# A minibinder against a cyclic nucleotide-binding protein

The target is a cyclic nucleotide-binding domain-containing protein from Alphaproteobacteria: MTLDDEIENLKRIPLFSAFEPAALQLLAFSLETRLLRANEVLFRCGEESDGGFVLILGSVGLLTNGEKNVSHVVRPWALIGEMALVAPSRRPVTARAVEPSTVLKITRSFFHQLLEQHPGTAAQVHEFFRKRLMNFARHAASGLAGA

The starting binder has 94 residues: MTYLEKLLSREELRRVIRGMIKEIARLTGYEDILTEEKLDRLVRESADFIRSYARENEGKTKDIFQFIELFGVLWTYIWLMLRELAKEAEEEEQ

Predicted starting complex, target first:
Amino acid sequence: MTLDDEIENLKRIPLFSAFEPAALQLLAFSLETRLLRANEVLFRCGEESDGGFVLILGSVGLLTNGEKNVSHVVRPWALIGEMALVAPSRRPVTARAVEPSTVLKITRSFFHQLLEQHPGTAAQVHEFFRKRLMNFARHAASGLAGA
Amino acid sequence: MTYLEKLLSREELRRVIRGMIKEIARLTGYEDILTEEKLDRLVRESADFIRSYARENEGKTKDIFQFIELFGVLWTYIWLMLRELAKEAEEEEQ
């Protein structure tokens, strides 16, 4: 996979879709690859986080209820641990590779440095998370009628 | 007036928090423990928590990073409270 291909695929991820070209190029160049075997744990519920991951090959299951149930299977190209990029947090679920997988690690410290160096991209990231907050408000209002 | 108060009214904050609780519960598999009473209580407690946090930390960072920090702190608080509710539900069944 070329760097240009990686950049185009990263744009498919909503958070990164509004990145300025220079910021996206730096992100793509700087990410560290990690290989996962089938059933290898990426992180466990309750662990302190230091960042997020982009799944680029394979698949990762998100496990709930003491690791008994797979609630969701993440497929390439997707961001795992989006909140961990922006703030210290504990992992809400266990993440485990379903099959041999490849992820790119993004540390929170690198992500913050990237935003500090690229104010236009920082503004877009701020707007992205602001819209997510407003989505929660709309979702709560529409969901009150359901059971 | 804190950054948080400028961003969201009290009513808007509570609606946002309610939505966040439902999403985190869905992701963690704790939807079944959320009665309407528990949900309403958690919304109120989370709103009080984050408003106090915002006041205590006002002016320490630029607005954009302050927003990012508050959102992450609120999300973490909700996650911890849902885990506590889940523990209580298991103990009550025993």

The site has two parts. Target helices present a largely hydrophobic surface that includes Met83, Val86, Phe129, Leu133 and Phe136, and beside it lies a target loop running from Ala87 to Val93. The binder meets them mainly with its helices 2 and 4.

All structures and changes in binding here are computed, not measured. Each mutant is compared with its parent, the best design so far.

## Helix 4 and the binder's N-terminus

Problem: Binder Ile68, in helix 4, rests against target Val86. Would I68L likely compromise the binder's hold?

Solution: Unlikely; the predicted hold tightens, and this mutant becomes the parent. Leu68 keeps target Val86 and also reaches Phe129. Leucine branches farther from the backbone than isoleucine, which probably suits both the helix and this hydrophobic patch.

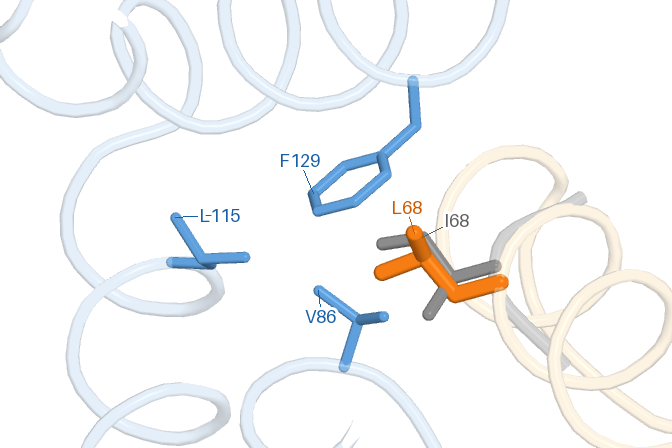
I68L near target Val86, Leu115 and Phe129, with the old side chain gray, the new one orange and target residues blue. Throughout, dashed lines are the polar contacts of just the one model drawn; the text goes by what most predictions agree on, which may be fewer bonds.

Problem: Binder Tyr3, in helix 1, hydrogen-bonds to target His126. What binding outcome should we expect from Y3L?

Solution: Likely comparable to the parent, which stays. Leu3 makes no lasting contact, and binder Trp75 loses touch with target Phe136. The hydrogen bond appears dispensable.

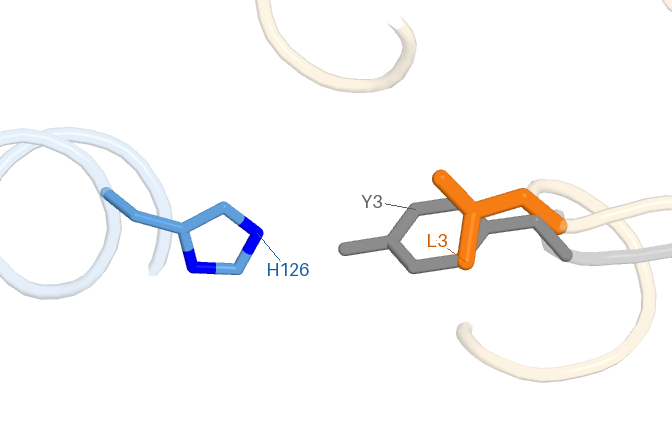
Y3L near target His126.

Problem: Binder Trp79, in helix 4, lies against target Gly46, Arg90 and Pro92. Does W79F reduce the hold?

Solution: No, the modelled hold becomes firmer, and we keep the mutation. Phe79 retains target Gly46 and Arg90, trading Pro92 for Cys45. The smaller ring may settle more easily between these loops.

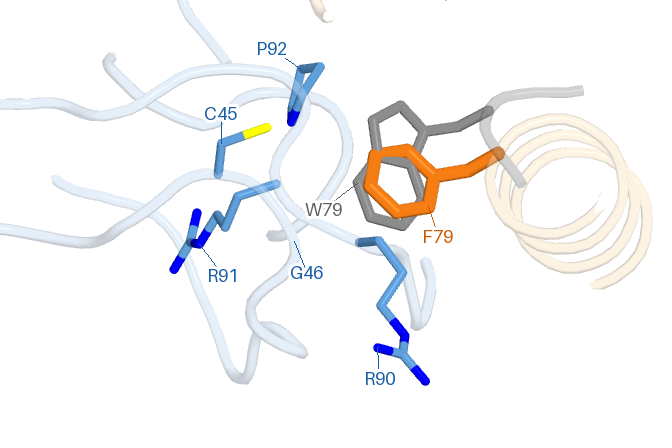
W79F among target Cys45, Gly46, Arg90 and Pro92.

Problem: Binder Val73 only grazes target Pro88. Would V73P be a step backward?

Solution: Yes, predicted binding worsens, so Val73 stays. Pro73 makes the same glancing contact, and binder Trp75 gains target Ser89. The likely cost lies within helix 4, since proline lacks the amide hydrogen that a helical backbone needs.

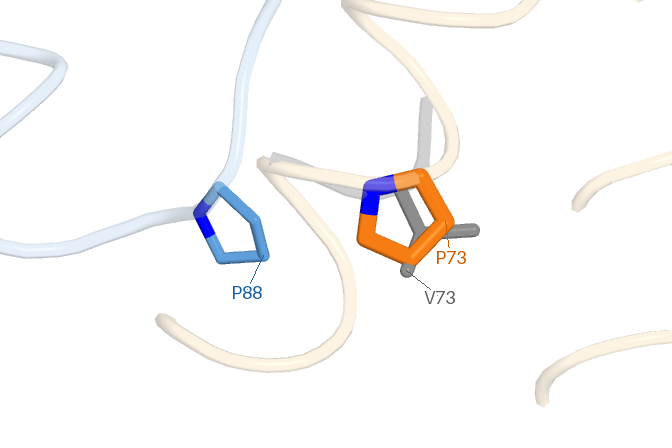
V73P beside target Pro88.

## Helices 2 and 4 across the site

Problem: Binder Leu27, in helix 2, sits on target Pro92 and Val93. Would L27Y likely compromise the hold?

Solution: Yes, the prediction is a weaker hold, and the parent stands. Tyr27 keeps both partners and adds target Leu62, so the contacts do not explain the loss.

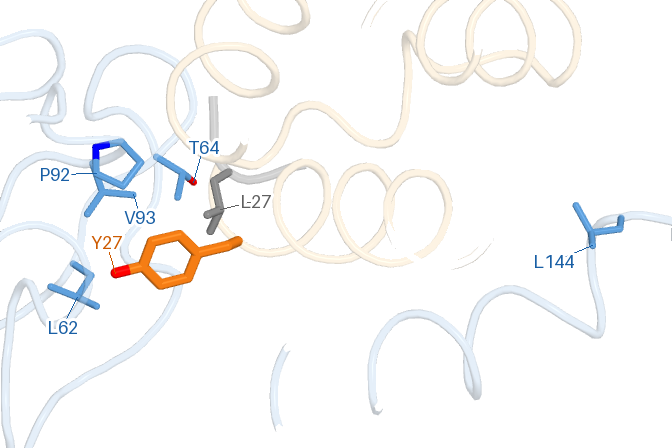
L27Y near target Leu62, Pro92 and Val93.

Problem: Binder Phe71, in helix 4, nestles among target Met83, Phe129, Leu133 and Phe136. How should F71Y compare with the parent?

Solution: Binding likely improves, and Tyr71 is carried forward. Its partners are unchanged. The ring preserves the hydrophobic fit, but no new hydrogen bond appears to explain why the hydroxyl helps.

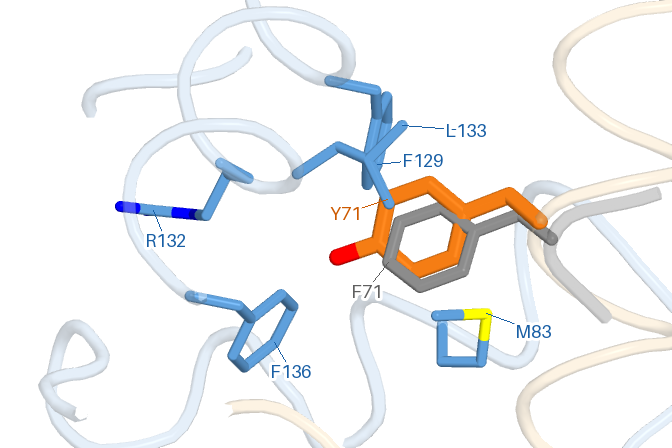
F71Y among target Met83, Phe129, Leu133 and Phe136.

Problem: Binder Tyr3 bonds to target His126, binder Met20 leans on target Phe136, and binder Tyr71 fills the patch we just saw. Does Y3W+M20H+Y71F reduce the hold?

Solution: Yes, the predicted hold is greatly reduced, and we keep none of these mutations. The binder cannot be placed reliably, so there are no new contacts to read. Phe71 served in earlier parents, which casts suspicion on the other mutations or the combination.

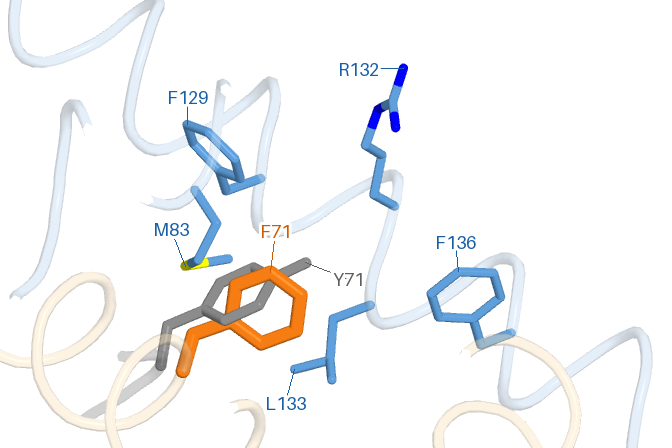
Y71F, one of this mutant's changes, with target Met83, Phe129, Leu133 and Phe136.

Problem: Binder Glu69, in helix 4, has no consistent partner on the target. Would E69I be a step backward?

Solution: Yes, computed binding worsens, and Glu69 stays. Ile69 merely brushes target Ala87. Binder Arg83 no longer lies near the like charge of target Arg90, which ought to help. Perhaps replacing a soluble, helix-friendly residue with a poorly buried hydrophobic one costs more.

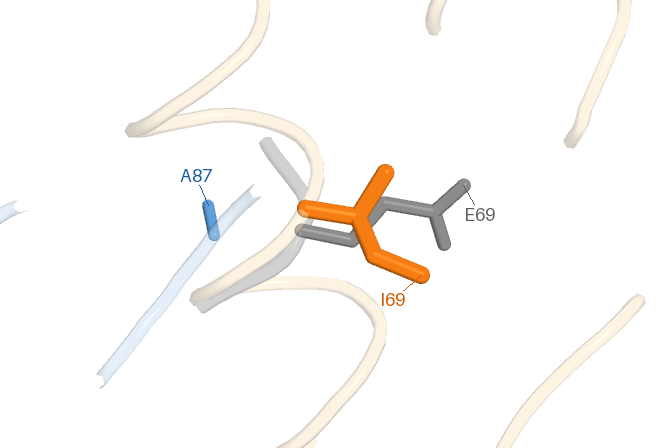
E69I near target Ala87.

Problem: Binder Leu27 still sits on target Pro92 and Val93, but the parent now has Tyr71. Would L27Y compromise the hold here?

Solution: Unlikely; the predicted hold stays about the same, and so does the parent. Tyr27 touches just what leucine did. Meanwhile binder Thr76 loses its hydrogen bond to the backbone of target Pro88, and binder Phe79 loses target Gly46. The effect of Tyr27 seems to depend on its surroundings.

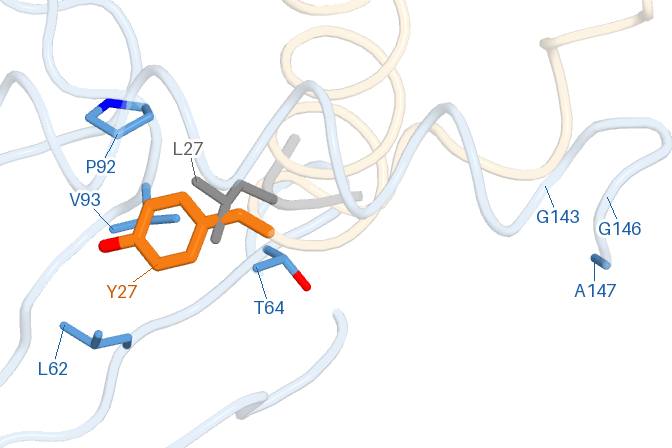
L27Y in the Tyr71 parent, near target Leu62, Pro92 and Val93.

Problem: Binder Leu8, in a loop, touches target Met134; binder Glu23 lies against target Phe136; and binder Tyr71 occupies its hydrophobic patch. What should we expect from L8M+E23R+Y71W?

Solution: Binding is likely much impaired, and the mutant is dropped. Met8 and Arg23 keep the old contacts, while Trp71 adds target Arg132. The larger ring may crowd the patch, or the charge reversal at 23 may hurt; we cannot separate them.

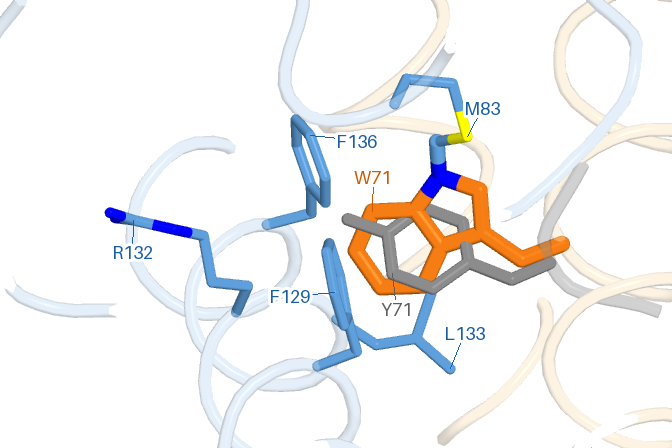
Y71W, from this triple mutant, among target Met83, Phe129, Arg132, Leu133 and Phe136.

## Contacts along the target's helices

Problem: Binder Leu7 rests on target Arg130; binder Phe65 covers target His112, Leu115 and Glu116; and binder Leu80 just reaches target Arg90. Does L7Y+F65L+L80Y reduce the hold?

Solution: Yes, the modelled hold falls sharply, so the parent remains. Neither new tyrosine finds a stable contact, and Leu65 keeps only target Glu116. Leucine may be too small to replace that ring, though the blame could be shared.

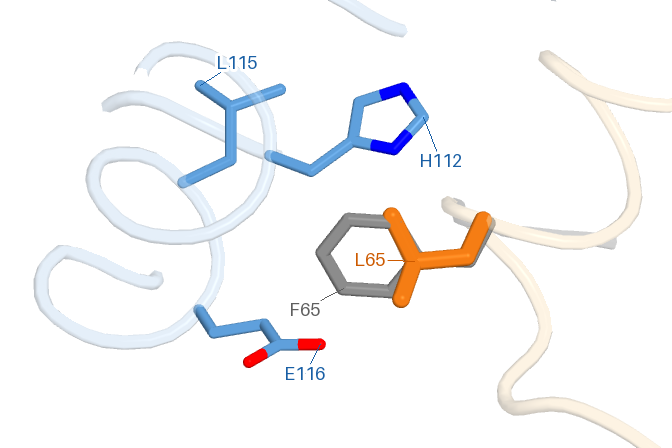
F65L, part of this mutant, beside target His112, Leu115 and Glu116.

Problem: Binder Val16 touches target Leu133 and Ala137, binder Tyr71 sits in its patch, and binder Phe79 meets target Cys45, Gly46 and Arg90. Would V16Y+Y71I+F79L be a step backward?

Solution: Yes, a large one in predicted binding, and it is discarded. Tyr16 adds target Met134, but Ile71 loses target Phe129 and Phe136, and Leu79 touches only target Pro92. Binder Leu8 and Thr76 also lose their contacts. Removing aromatic rings from helix 4 is a plausible cause, although no mutation is isolated.

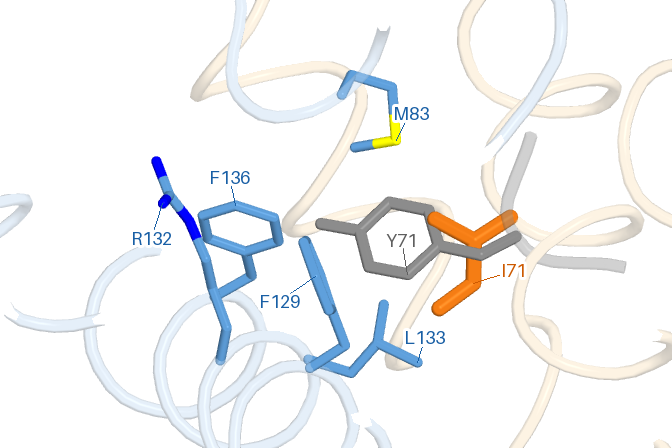
Y71I, from this combination, with target Met83, Phe129, Leu133 and Phe136.

Problem: Binder Tyr3 still hydrogen-bonds to target His126. Would Y3W alone likely compromise the hold?

Solution: Yes, the hold is predicted to weaken, and Tyr3 stays. Trp3 finds no lasting partner. Leucine gave up the same bond in an earlier parent without harm, so tryptophan's bulk is the likelier problem.

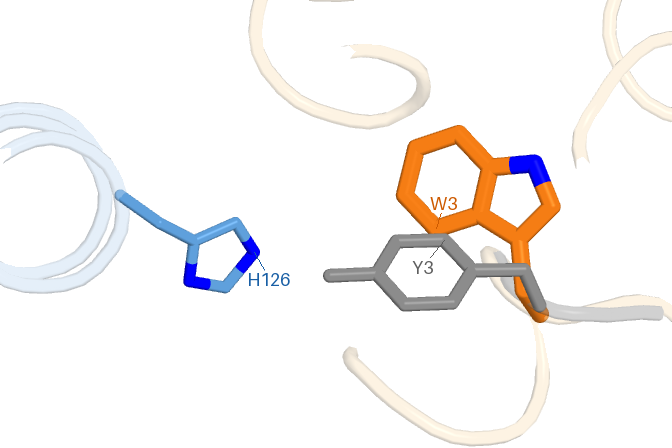
Y3W near target His126.

## Helix 2 and the loop contact at position 76

Problem: Binder Glu23 lies against target Phe136, binder Leu27 sits on target Pro92 and Val93, and binder Thr76 hydrogen-bonds to the backbone of target Pro88. How should E23D+L27Y+T76N fare?

Solution: Binding likely improves, giving a new parent. Asp23 keeps target Phe136, and Tyr27 adds target Leu62. Asn76 meets target Ser89 and bonds to the backbone of Arg90 instead. Elsewhere, binder Leu68 gains target Val125, binder Phe79 trades target Gly46 for Arg91, and binder Glu90 forms a salt bridge with target Lys68. Tyr27 never helped alone, so the gain probably needs one or both accompanying mutations.

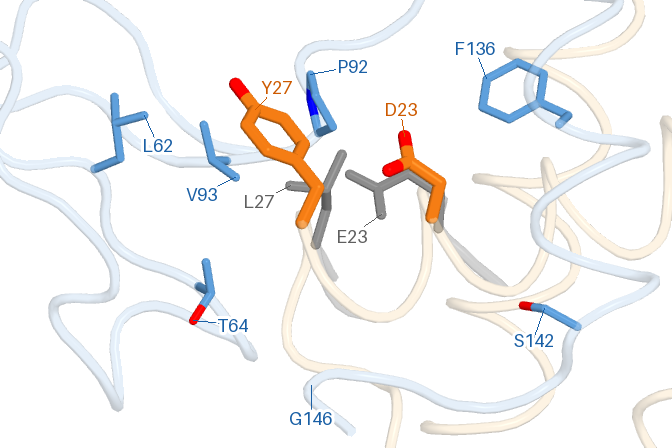
L27Y and E23D near target Leu62, Pro92, Val93 and Phe136.

Problem: Binder Arg15 touches target Ala137, binder Met20 leans on target Phe136, and binder Asn76 holds target Ser89 and the Arg90 backbone. Does R15F+M20L+N76T reduce the hold?

Solution: Yes, the predicted hold is much reduced, and the parent is kept. Phe15 adds target Leu144 and Leu20 retains Phe136, but Thr76 only skims target Pro88 and Ser89, without a hydrogen bond. Binder Phe79 also loses target Arg90 and Arg91. A loosened grip on the loop may be responsible, but the helix 2 mutations could contribute.

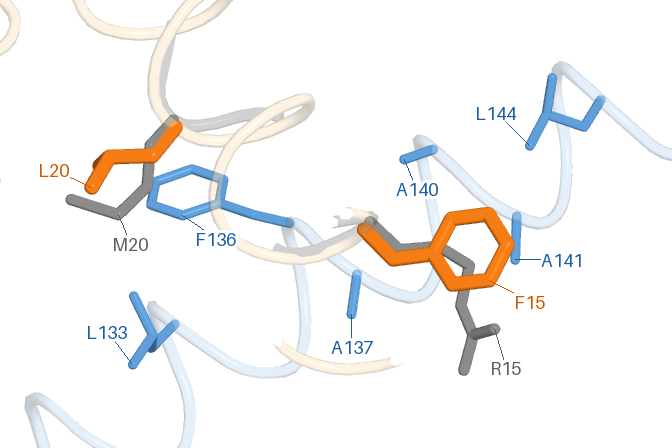
R15F and M20L near target Phe136, Ala137 and Leu144.

## The interface as a whole

The best design carries E23D+L27Y+I68L+F71Y+T76N+W79F. It is predicted to bind far better than the start, with a confidently modelled interface.

Its sequence is: MTYLEKLLSREELRRVIRGMIKDIARYTGYEDILTEEKLDRLVRESADFIRSYARENEGKTKDIFQFLELYGVLWNYIFLMLRELAKEAEEEEQ

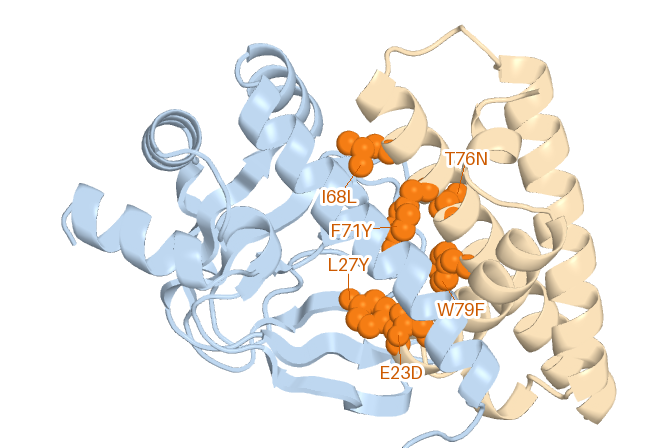
The final complex, with the target pale blue, the binder pale orange and the side chains that differ from the start as orange spheres.

Against the target's helices, the predictions favor a hydrophobic face on binder helix 4: leucine at 68 for target Val86 and Phe129, and tyrosine at 71 among target Met83, Phe129, Leu133 and Phe136. Binder Phe65 and Phe67 extend that face, while Val16 and Met20 add packing from helix 2, though none of these was varied alone.

At the target's loops, they favor phenylalanine over tryptophan at binder position 79. Asn76, whose small polar side chain can bond to the target backbone, is favored as part of a set with Asp23 and Tyr27.

The predictions argue against proline at 73, isoleucine at 69 and tryptophan at 3. Less certainly, since these came in combinations, they discourage tryptophan at 71 and aliphatic replacements for the rings at 65, 71 and 79. Extra contacts do not reliably bring better predicted binding here; size and fit seem to matter more.